Interviewer: The target is MGC83491 protein, with this sequence: MDIFSGHILLNKYGERVDPEEALQNKIVGLYFSASWCSPCRDFTPILCDFYTELVEESEPPAQFEIVFISSDKSPEEMVDYMHDMQGDWLALPFHDPYKHELKNKYKITAIPKLVIVKQNGDVITDKGRKQIRERGLSCFRTWLEVGDVFQNFTGK

The starting design is a 69-residue minibinder: MEELRRKLRRLEPKFTEEQIDRIVEDFEDMRPYSRLGVAELPIDEEGNYVVVFIDEDENGNISVEQRRQ

Predicted structure:
Amino acid sequence: MDIFSGHILLNKYGERVDPEEALQNKIVGLYFSASWCSPCRDFTPILCDFYTELVEESEPPAQFEIVFISSDKSPEEMVDYMHDMQGDWLALPFHDPYKHELKNKYKITAIPKLVIVKQNGDVITDKGRKQIRERGLSCFRTWLEVGDVFQNFTGK
Amino acid sequence: MEELRRKLRRLEPKFTEEQIDRIVEDFEDMRPYSRLGVAELPIDEEGNYVVVFIDEDENGNISVEQRRQ
């Protein structure tokens, strides 16, 4: 049922992360990107600021996670990109062929592409990049409403 | 964006109309913020693909180029 069932994710340090635990009750941003792609290098810092403000600098932290799906040419290029430019989010391992299935499922052609999904992979919007640039942080509340993701009202 | 569609069809005959539609839509969504576009398209089942670079100049002239990956 979960979009990454049967797979592992990596943090930026290369440590294995269980997607079922990491993505539980969260809006998930599937970030299709590559270090050799100039528009990707332009957008990545914007996405990093967005993520940091929602997840690291908000009380309570937003129920949001990003999974990087790389089109880099080697695992070394992918790791360098993650270290040099990306935020503290997760990634699908370079060698996992599941990236091709995800690209087909979400009809990915142009990059950078940010597809906002529920934990089960149902699409909330495939225009995450555009929405972040146009509306900033406020678009996340819309994603919660459309995605039916419950977030306790205690400190938000 | 008929110019972009026409240039994409000339560039690679293997592009489907669905692929061209997706490229055009994504490029239109980028234009307020970037004049550059990048697309990846598989050309066979063996994992070979082409990368397309799209550039719009200050006068609105669109150029496209593909490179083998």
């Amino acid at each position: 049922m979960d979009i990454f069932s049967g797979h592992i994710l990596l943090n930026k340090y290369g440590e294995r992360v269980d997607p079922e635990e990491a993505l539980q009750n969260k809006i998930v941003g599937l970030y299709f990107s590559a270090s050799w792609c100039s528009p990707c290098r332009d957008f990545t810092p914007i996405l990093c600021d967005f993520y940091t403000e929602l997840v690291e600098e908000s009380e309570p932290p937003a129920q949001f996670e990003i999974v990087f799906i790389s089109s880099d040419k080697s695992p070394e290029e992918m790791v360098d990109y993650m270290h040099d430019m990306q935020g503290d989010w997760l990634a699908l391992p370079f060698h996992d062929p599941y990236k091709h299935e995800l690209k087909n499922k979400y009809k990915i052609t142009a990059i950078p592409k940010l597809v906002i999904v529920k934990q089960n992979g149902d699409v909330i919007t495939d225009k995450g990049r555009k929405q972040i640039r146009e509306r900033g942080l406020s678009c996340f509340r819309t994603w919660l409403e459309v995605g039916d993701v419950f977030q306790n009202f205690t400190g938000k | 964006m008929e110019e972009l569609r026409r240039k994409l069809r000339r560039l690679e005959p293997k592009f489907t109309e669905e692929q061209i539609d997706r490229i055009v839509e994504d490029f239109e969504d980028m234009r307020p913020y970037s004049r550059l576009g990048v697309a990846e398209l598989p050309i066979d089942e063996e994992g070979n693909y082409v990368v397309v670079f799209i550039d719009e100049d200050e006068n609105g002239n669109i150029s496209v180029e593909q490179r083998r990956q």

How does it sit on the target?

Designer: Along the binder's second helix, Glu18, Glu25, Asp26 and Asp29 form salt bridges with target lysines. On its first strand, Val38 and Glu40 make backbone hydrogen bonds to target Ile111 and Thr109, respectively. All structures and binding outcomes here are computational estimates, and none has been measured.

Interviewer: Binder Asp29 pairs with target Lys127 and Lys130. What is the expected outcome of Asp29Glu?

Designer: Binding is likely impaired relative to the start, which remains the working design. Glutamate keeps the salt bridge to Lys127 and still rests against Lys130, but no longer pairs with its charge. The extra length probably misplaces the carboxylate.

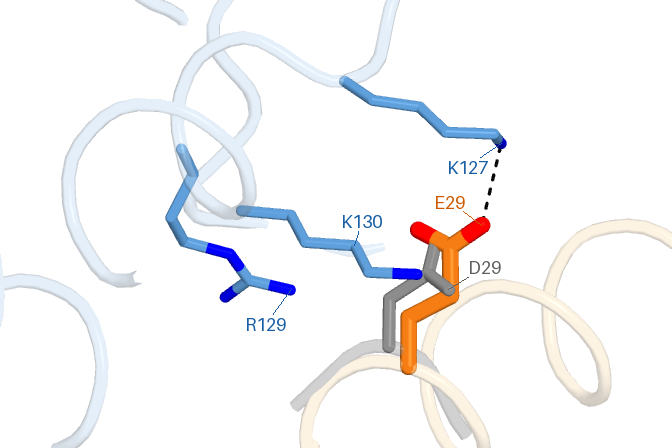
Asp29Glu, with the old side chain gray, the new one orange, and target Lys127, Arg129 and Lys130 blue. Here and below, any dashes link polar atoms that lie close in one sampled model; only those that persist from model to model count as bonds in the text.

Interviewer: Ser34, in a binder loop, has no stable target contact. Does Ser34Ile increase binding, decrease it or leave it unchanged?

Designer: Predicted binding is about unchanged, so serine stays. Isoleucine reaches target Pro39 and Asp42, but losses elsewhere, including the salt bridge from binder Arg22 to target Asp126, may offset that.

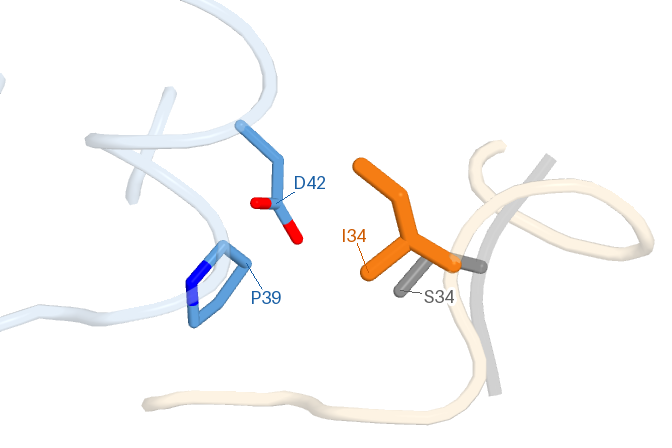
Ser34Ile beside target Pro39 and Asp42.

Interviewer: Binder Glu18 pairs with target Lys107. Is Glu18Asp favourable?

Designer: It is predicted to be neutral and is not kept. The shorter acid only grazes Lys107, suggesting that this salt bridge contributes little.

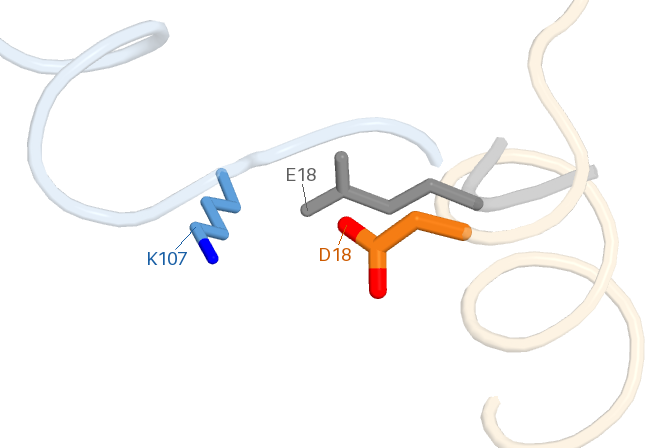
Glu18Asp with target Lys107.

Interviewer: Binder Val38 nestles among target Trp36, Cys37, Pro39 and Ile111, while binder Glu40 contacts target Trp36, Ser71, Lys103 and Thr109. Does Val38Ile with Glu40Pro at least match the working design?

Designer: No, it is predicted to fall short. Both new residues lie against the target, but both backbone hydrogen bonds disappear, as do position 40's links to Ser71 and Lys103. Proline lacks an amide hydrogen and could disrupt strand pairing, though this candidate cannot separate the substitutions.

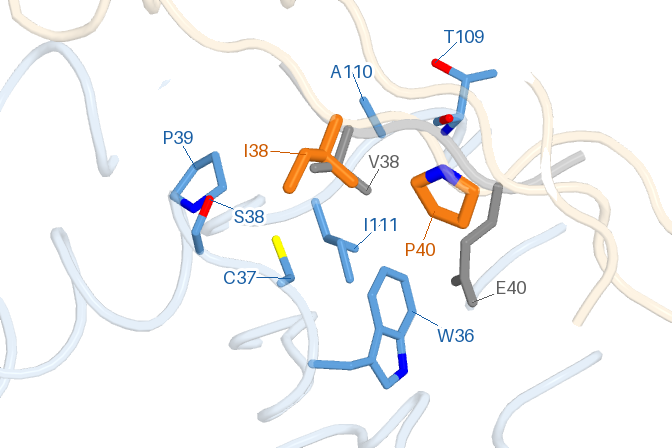
Val38Ile and Glu40Pro with target Trp36 to Pro39 and Thr109 to Ile111.

Interviewer: The binder's loop residue Tyr33 leans on target Arg133, and its terminal Gln69 brushes target Trp36 and Lys73. Should we expect improvement from Tyr33Gln with Gln69Val?

Designer: No, expect no meaningful change, and neither is kept. Val69 settles against Trp36 and Lys73, with a backbone hydrogen bond to the lysine, while Gln33 hardly reaches Arg133. The gain and loss may cancel.

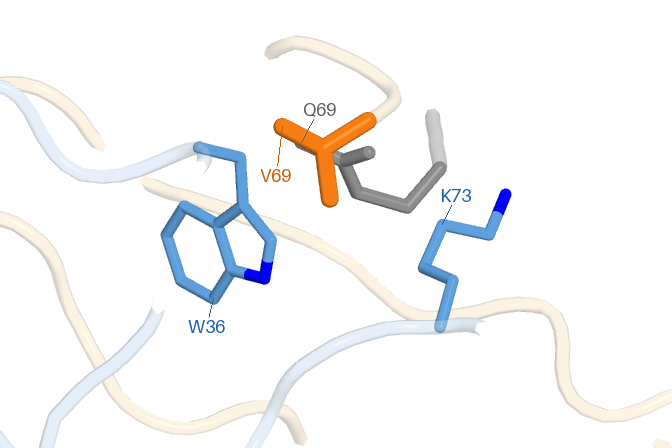
Gln69Val near target Trp36 and Lys73, with the old binder laid onto the new pose.

Interviewer: What about Tyr33His with Glu40Gln, changing the binder residues that meet target Arg133 and Lys103?

Designer: Binding is likely comparable, so the working design stands. His33 still lies against Arg133. Gln40 loses the salt bridge and the contact with target Trp36, but keeps the hydrogen bonds to target Ser71 and Thr109, which may matter more than the charge.

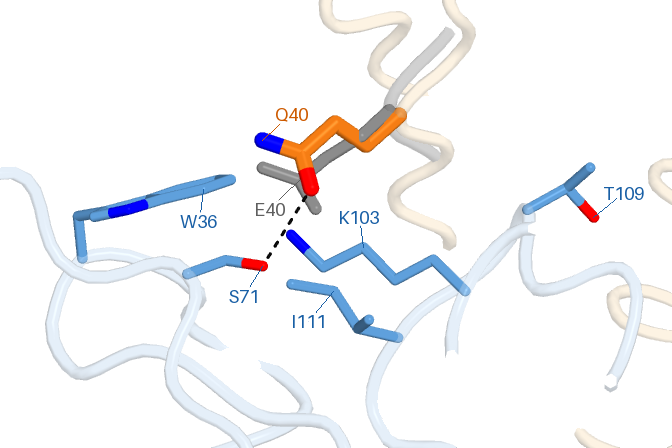
Glu40Gln among target Trp36, Ser71, Lys103, Thr109 and Ile111.

Interviewer: How would you classify Tyr33Ile, which removes the ring resting on target Arg133?

Designer: Computed binding is essentially unchanged, and tyrosine stays. Isoleucine touches target Asp42 and Ile46 as well as Arg133, so extra packing here apparently buys little.

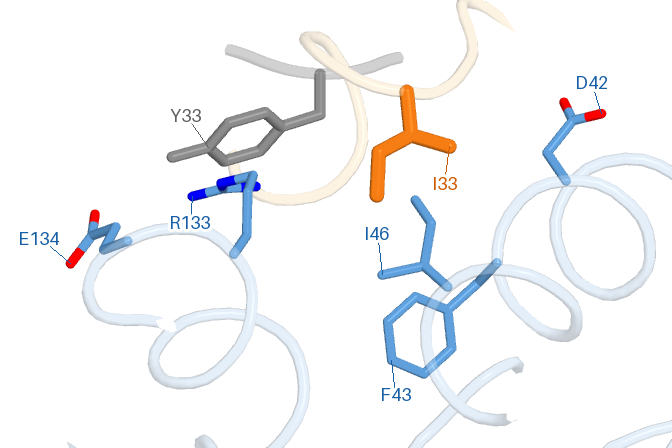
Tyr33Ile with target Asp42, Phe43, Ile46, Arg133 and Glu134.

Interviewer: Met30, on the binder's second helix, lies against target Pro39 and Arg129, and binder Gly37 skims that proline from the first strand. Is Met30Gly with Gly37Lys favourable?

Designer: No, it is predicted to be strongly unfavourable, with no reliable bound arrangement. Glycine may weaken the helix and remove packing, while lysine may crowd the strand.

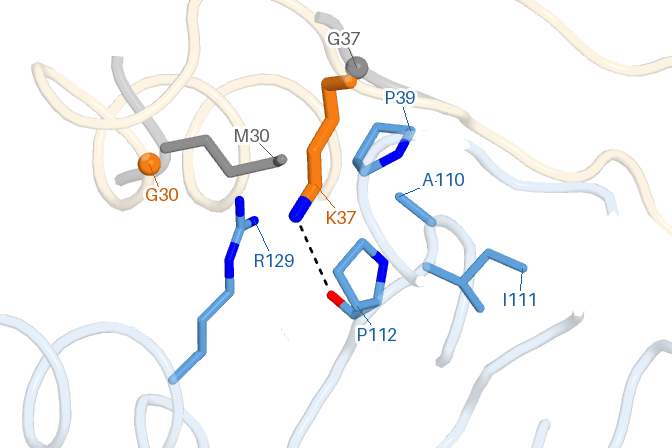
Met30Gly and Gly37Lys with target Pro39, Ala110, Ile111, Pro112 and Arg129.

Interviewer: Glu18Ile with Tyr33Glu changes the partners of target Lys107 and Arg133. Is that candidate at least as good as the working design?

Designer: Yes, it matches it in the predictions, without replacing it. Ile18 makes no lasting contact, and Glu33 rests on Arg133 without a salt bridge. Both positions seem tolerant.

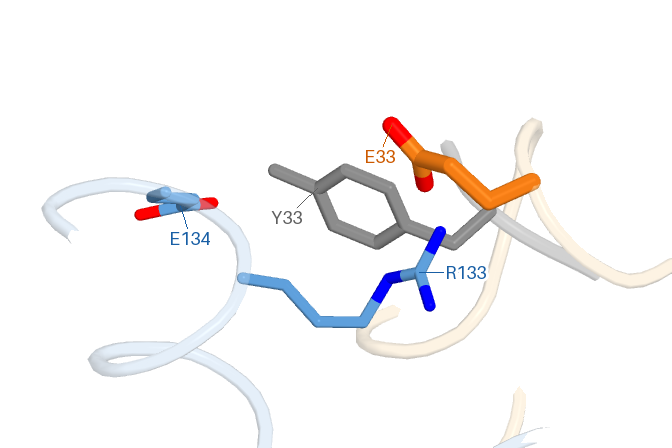
Tyr33Glu beside target Arg133 and Glu134.

Interviewer: Should we expect improvement from Tyr33Gln with Gly37Lys, at the positions beside target Arg133 and Pro39?

Designer: No, expect a decline. The binder's placement is too uncertain to assign contacts. Gln33 is tolerated in another pairing, whereas both candidates with Lys37 suffer, so suspicion falls on the lysine.

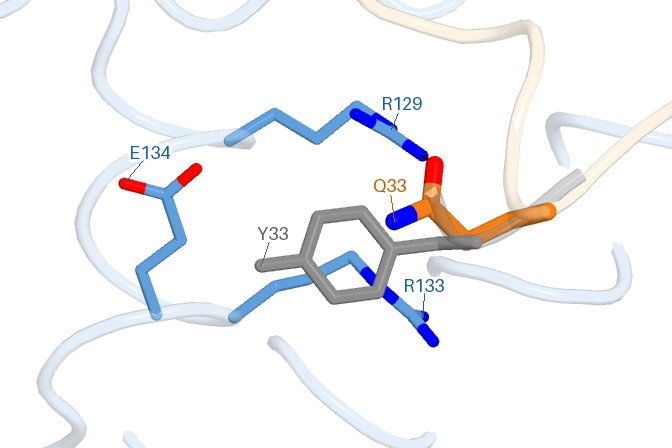
Tyr33Gln with target Arg129, Arg133 and Glu134.

Interviewer: What is expected from Met30Glu alone, replacing the methionine against target Pro39 and Arg129?

Designer: Binding is likely much improved, and this becomes the working design. Glu30 lies against target Arg129 and Arg133 and forms salt bridges with both. Methionine offers only packing, whereas glutamate's negative charge probably suits these neighbouring arginines far better.

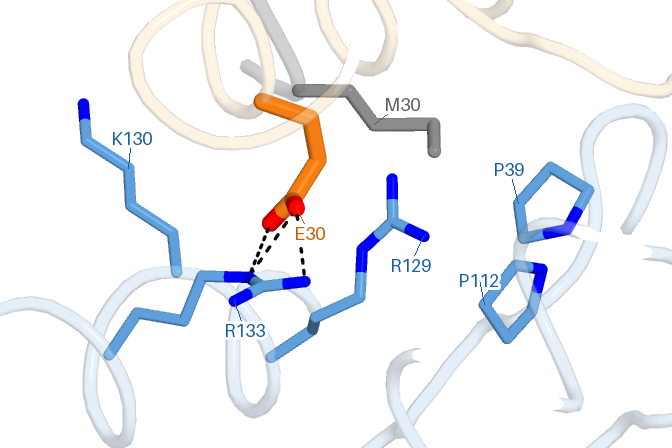
Met30Glu among target Pro39, Pro112, Arg129, Lys130 and Arg133.

Interviewer: Binder Ser34 still lacks a stable contact, and Leu36, on the first strand, touches target Pro39. How do you classify Ser34Ile with Leu36Lys?

Designer: Predicted binding is increased, and both are carried forward. Ile34 covers target Pro39 and Asp42, Lys36 keeps the proline contact, and binder Tyr49 meets target His100. The added packing may help, but Ser34Ile alone is neutral in the starting design, so neither substitution can take sole credit.

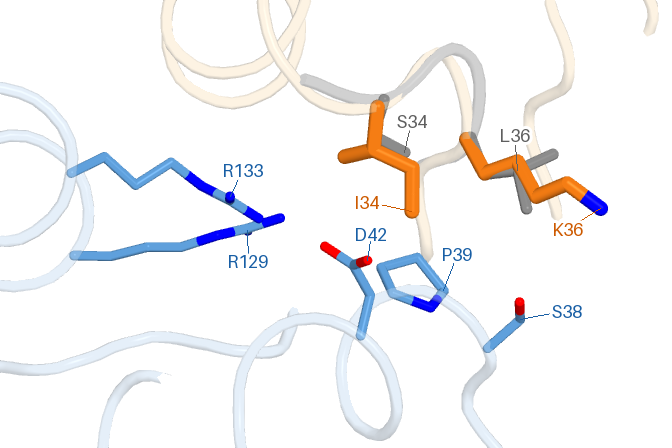
Ser34Ile and Leu36Lys with target Ser38, Pro39, Asp42, Arg129 and Arg133.

Interviewer: Binder Asp29 bridges target Lys127 and Lys130, and binder Tyr33 still meets target Arg133. Is Asp29Ser with Tyr33Glu favourable?

Designer: No, the prediction is strongly unfavourable and gives no dependable complex. Losing the acid between the lysines is the likelier cause, although Glu33, tolerated earlier, might now repel binder Glu30.

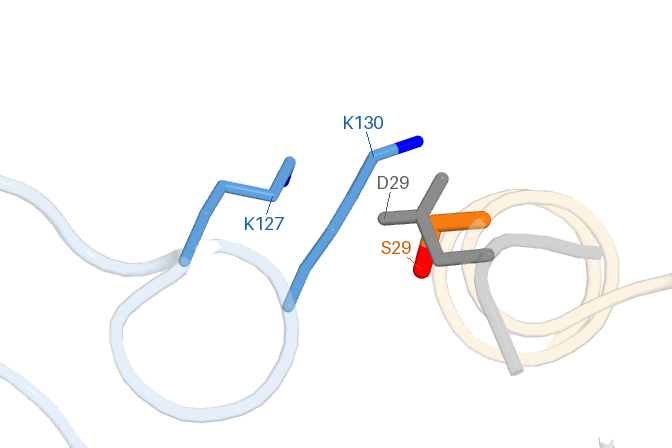
Asp29Ser beside target Lys127 and Lys130.

Interviewer: Asp29Gly changes that same lysine partner, and Gln69Tyr replaces a residue grazing target Lys73. Together, do they at least equal the working design?

Designer: No, they are predicted to fall far short, with no trustworthy placement. Tyrosine's share is unknown, but every candidate replacing Asp29 fares worse, suggesting that both its charge and its length matter.

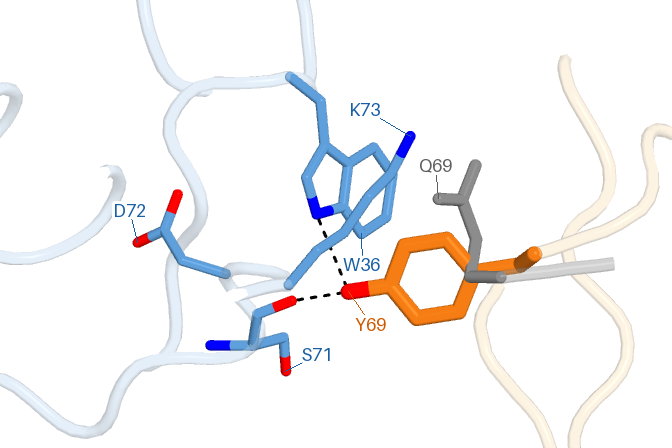
Gln69Tyr with target Trp36, Ser71, Asp72 and Lys73.

Interviewer: Binder Ala39 lightly touches target Thr109 and Ala110, while binder Glu40 holds target Ser71, Lys103 and Thr109. Should Ala39Asn with Glu40His improve binding?

Designer: No, expect a steep decline. No convincing bound structure emerges. These side chains may fit poorly where the strand meets the target backbone, but either could be responsible.

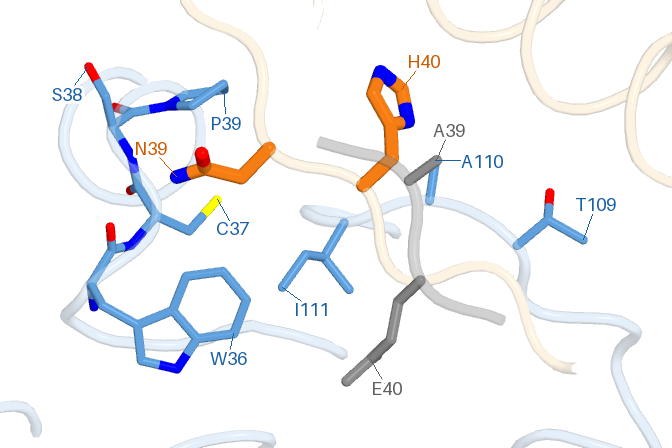
Ala39Asn and Glu40His laid onto the earlier design's pose, with target Trp36 to Pro39 and Thr109 to Ile111.

Interviewer: What is expected from Gln69Met alone, given that glutamine's faint contact with target Lys73?

Designer: Binding is likely comparable, so glutamine stays. Methionine lies against target Trp36 and Lys73, but packing at the chain's end seems to add little.

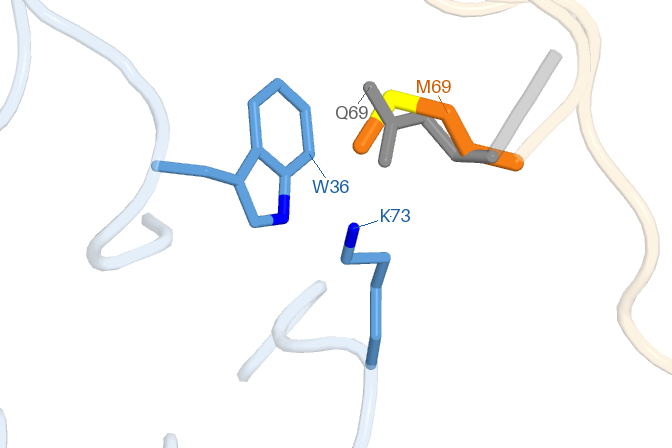
Gln69Met beside target Trp36 and Lys73.

Interviewer: Neither Arg10, in the binder's first helix, nor Val50, in its second strand, steadily touches the target. How do you classify Arg10Glu with Val50Leu?

Designer: Computed binding is increased, and both join the working design. Neither new residue makes a stable target contact. Elsewhere, binder Phe15 and Ile23 meet target Thr109, and binder Asp26 switches its salt bridge from target Lys113 to Arg129. Altered internal packing or overall charge may contribute, but direct contacts do not explain the gain.

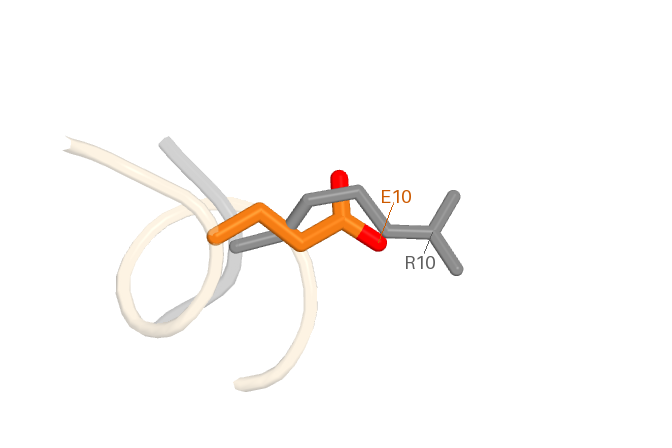
Arg10Glu, with no target residue close enough to be drawn.

Interviewer: Binder Glu25 pairs with target Lys127, and binder Glu40 still engages target Ser71, Lys103 and Thr109. Is Glu25Lys with Glu40Ser favourable?

Designer: No, it is predicted to be very unfavourable, and its contacts cannot be placed reliably. Lys25 would face a like charge, and serine may be too short to replace glutamate's interactions. Their separate effects are unknown.

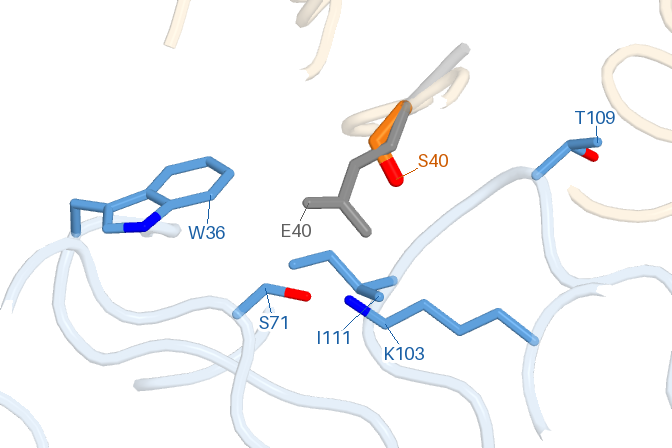
Glu40Ser with target Trp36, Ser71, Lys103, Thr109 and Ile111.

Interviewer: On the binder's second helix, Ile23 rests on target Thr109 and Glu25 on target Lys127. Does Ile23Lys with Glu25Asp at least match the working design?

Designer: No, modelled binding falls far short, without a credible bound arrangement. Lysine may bury a charge at a packing site, and aspartate may not reach Lys127, but neither effect is isolated.

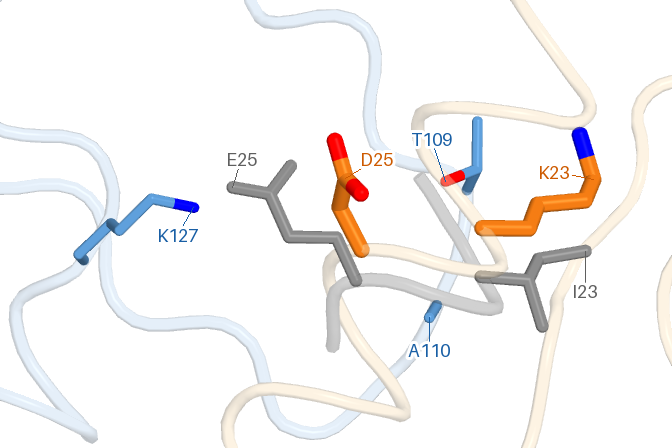
Ile23Lys and Glu25Asp with target Thr109, Ala110 and Lys127.

Interviewer: Which design comes out best overall?

Designer: The one carrying Arg10Glu, Met30Glu, Ser34Ile, Leu36Lys and Val50Leu. Its interface is confidently modelled, and it is predicted to bind far better than the start.

Its sequence is: MEELRRKLRELEPKFTEEQIDRIVEDFEDERPYIRKGVAELPIDEEGNYLVVFIDEDENGNISVEQRRQ

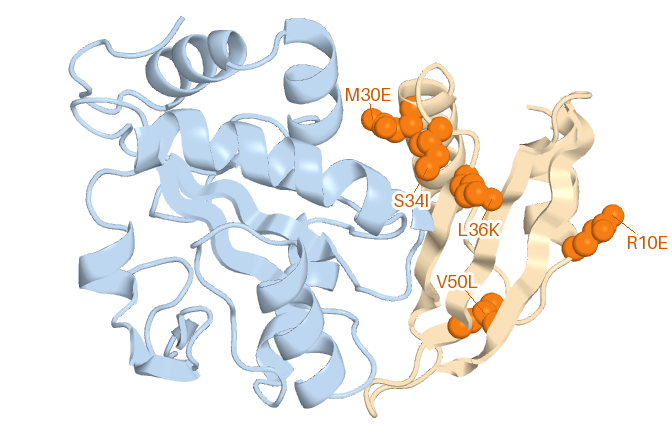
The whole final complex, with the target pale blue, the binder pale orange and side chains that differ from the start as orange spheres.

Interviewer: What does this target want from a binder?

Designer: The predictions favour an acidic helix facing target Lys127, Arg129, Lys130 and Arg133. The clearest evidence supports glutamate at binder position 30 and aspartate at 29, with Glu25 and Asp26 completing the charge pairing and a nonpolar Ile23 against target Thr109.

They also favour a strand that hydrogen-bonds to the target backbone, with small residues at binder positions 37 and 39, valine at 38, and glutamate or glutamine at 40 to reach target Ser71. Binder Ile34 with Lys36, and Glu10 with Leu50, are supported only as pairs. Positions 18, 33 and 69 accept several side chains without predicted gain.

The predictions argue against replacing binder Asp29 and, less certainly because the substitutions come in pairs, against lysine at 23, 25 or 37, glycine at 30, and proline, histidine or serine at 40.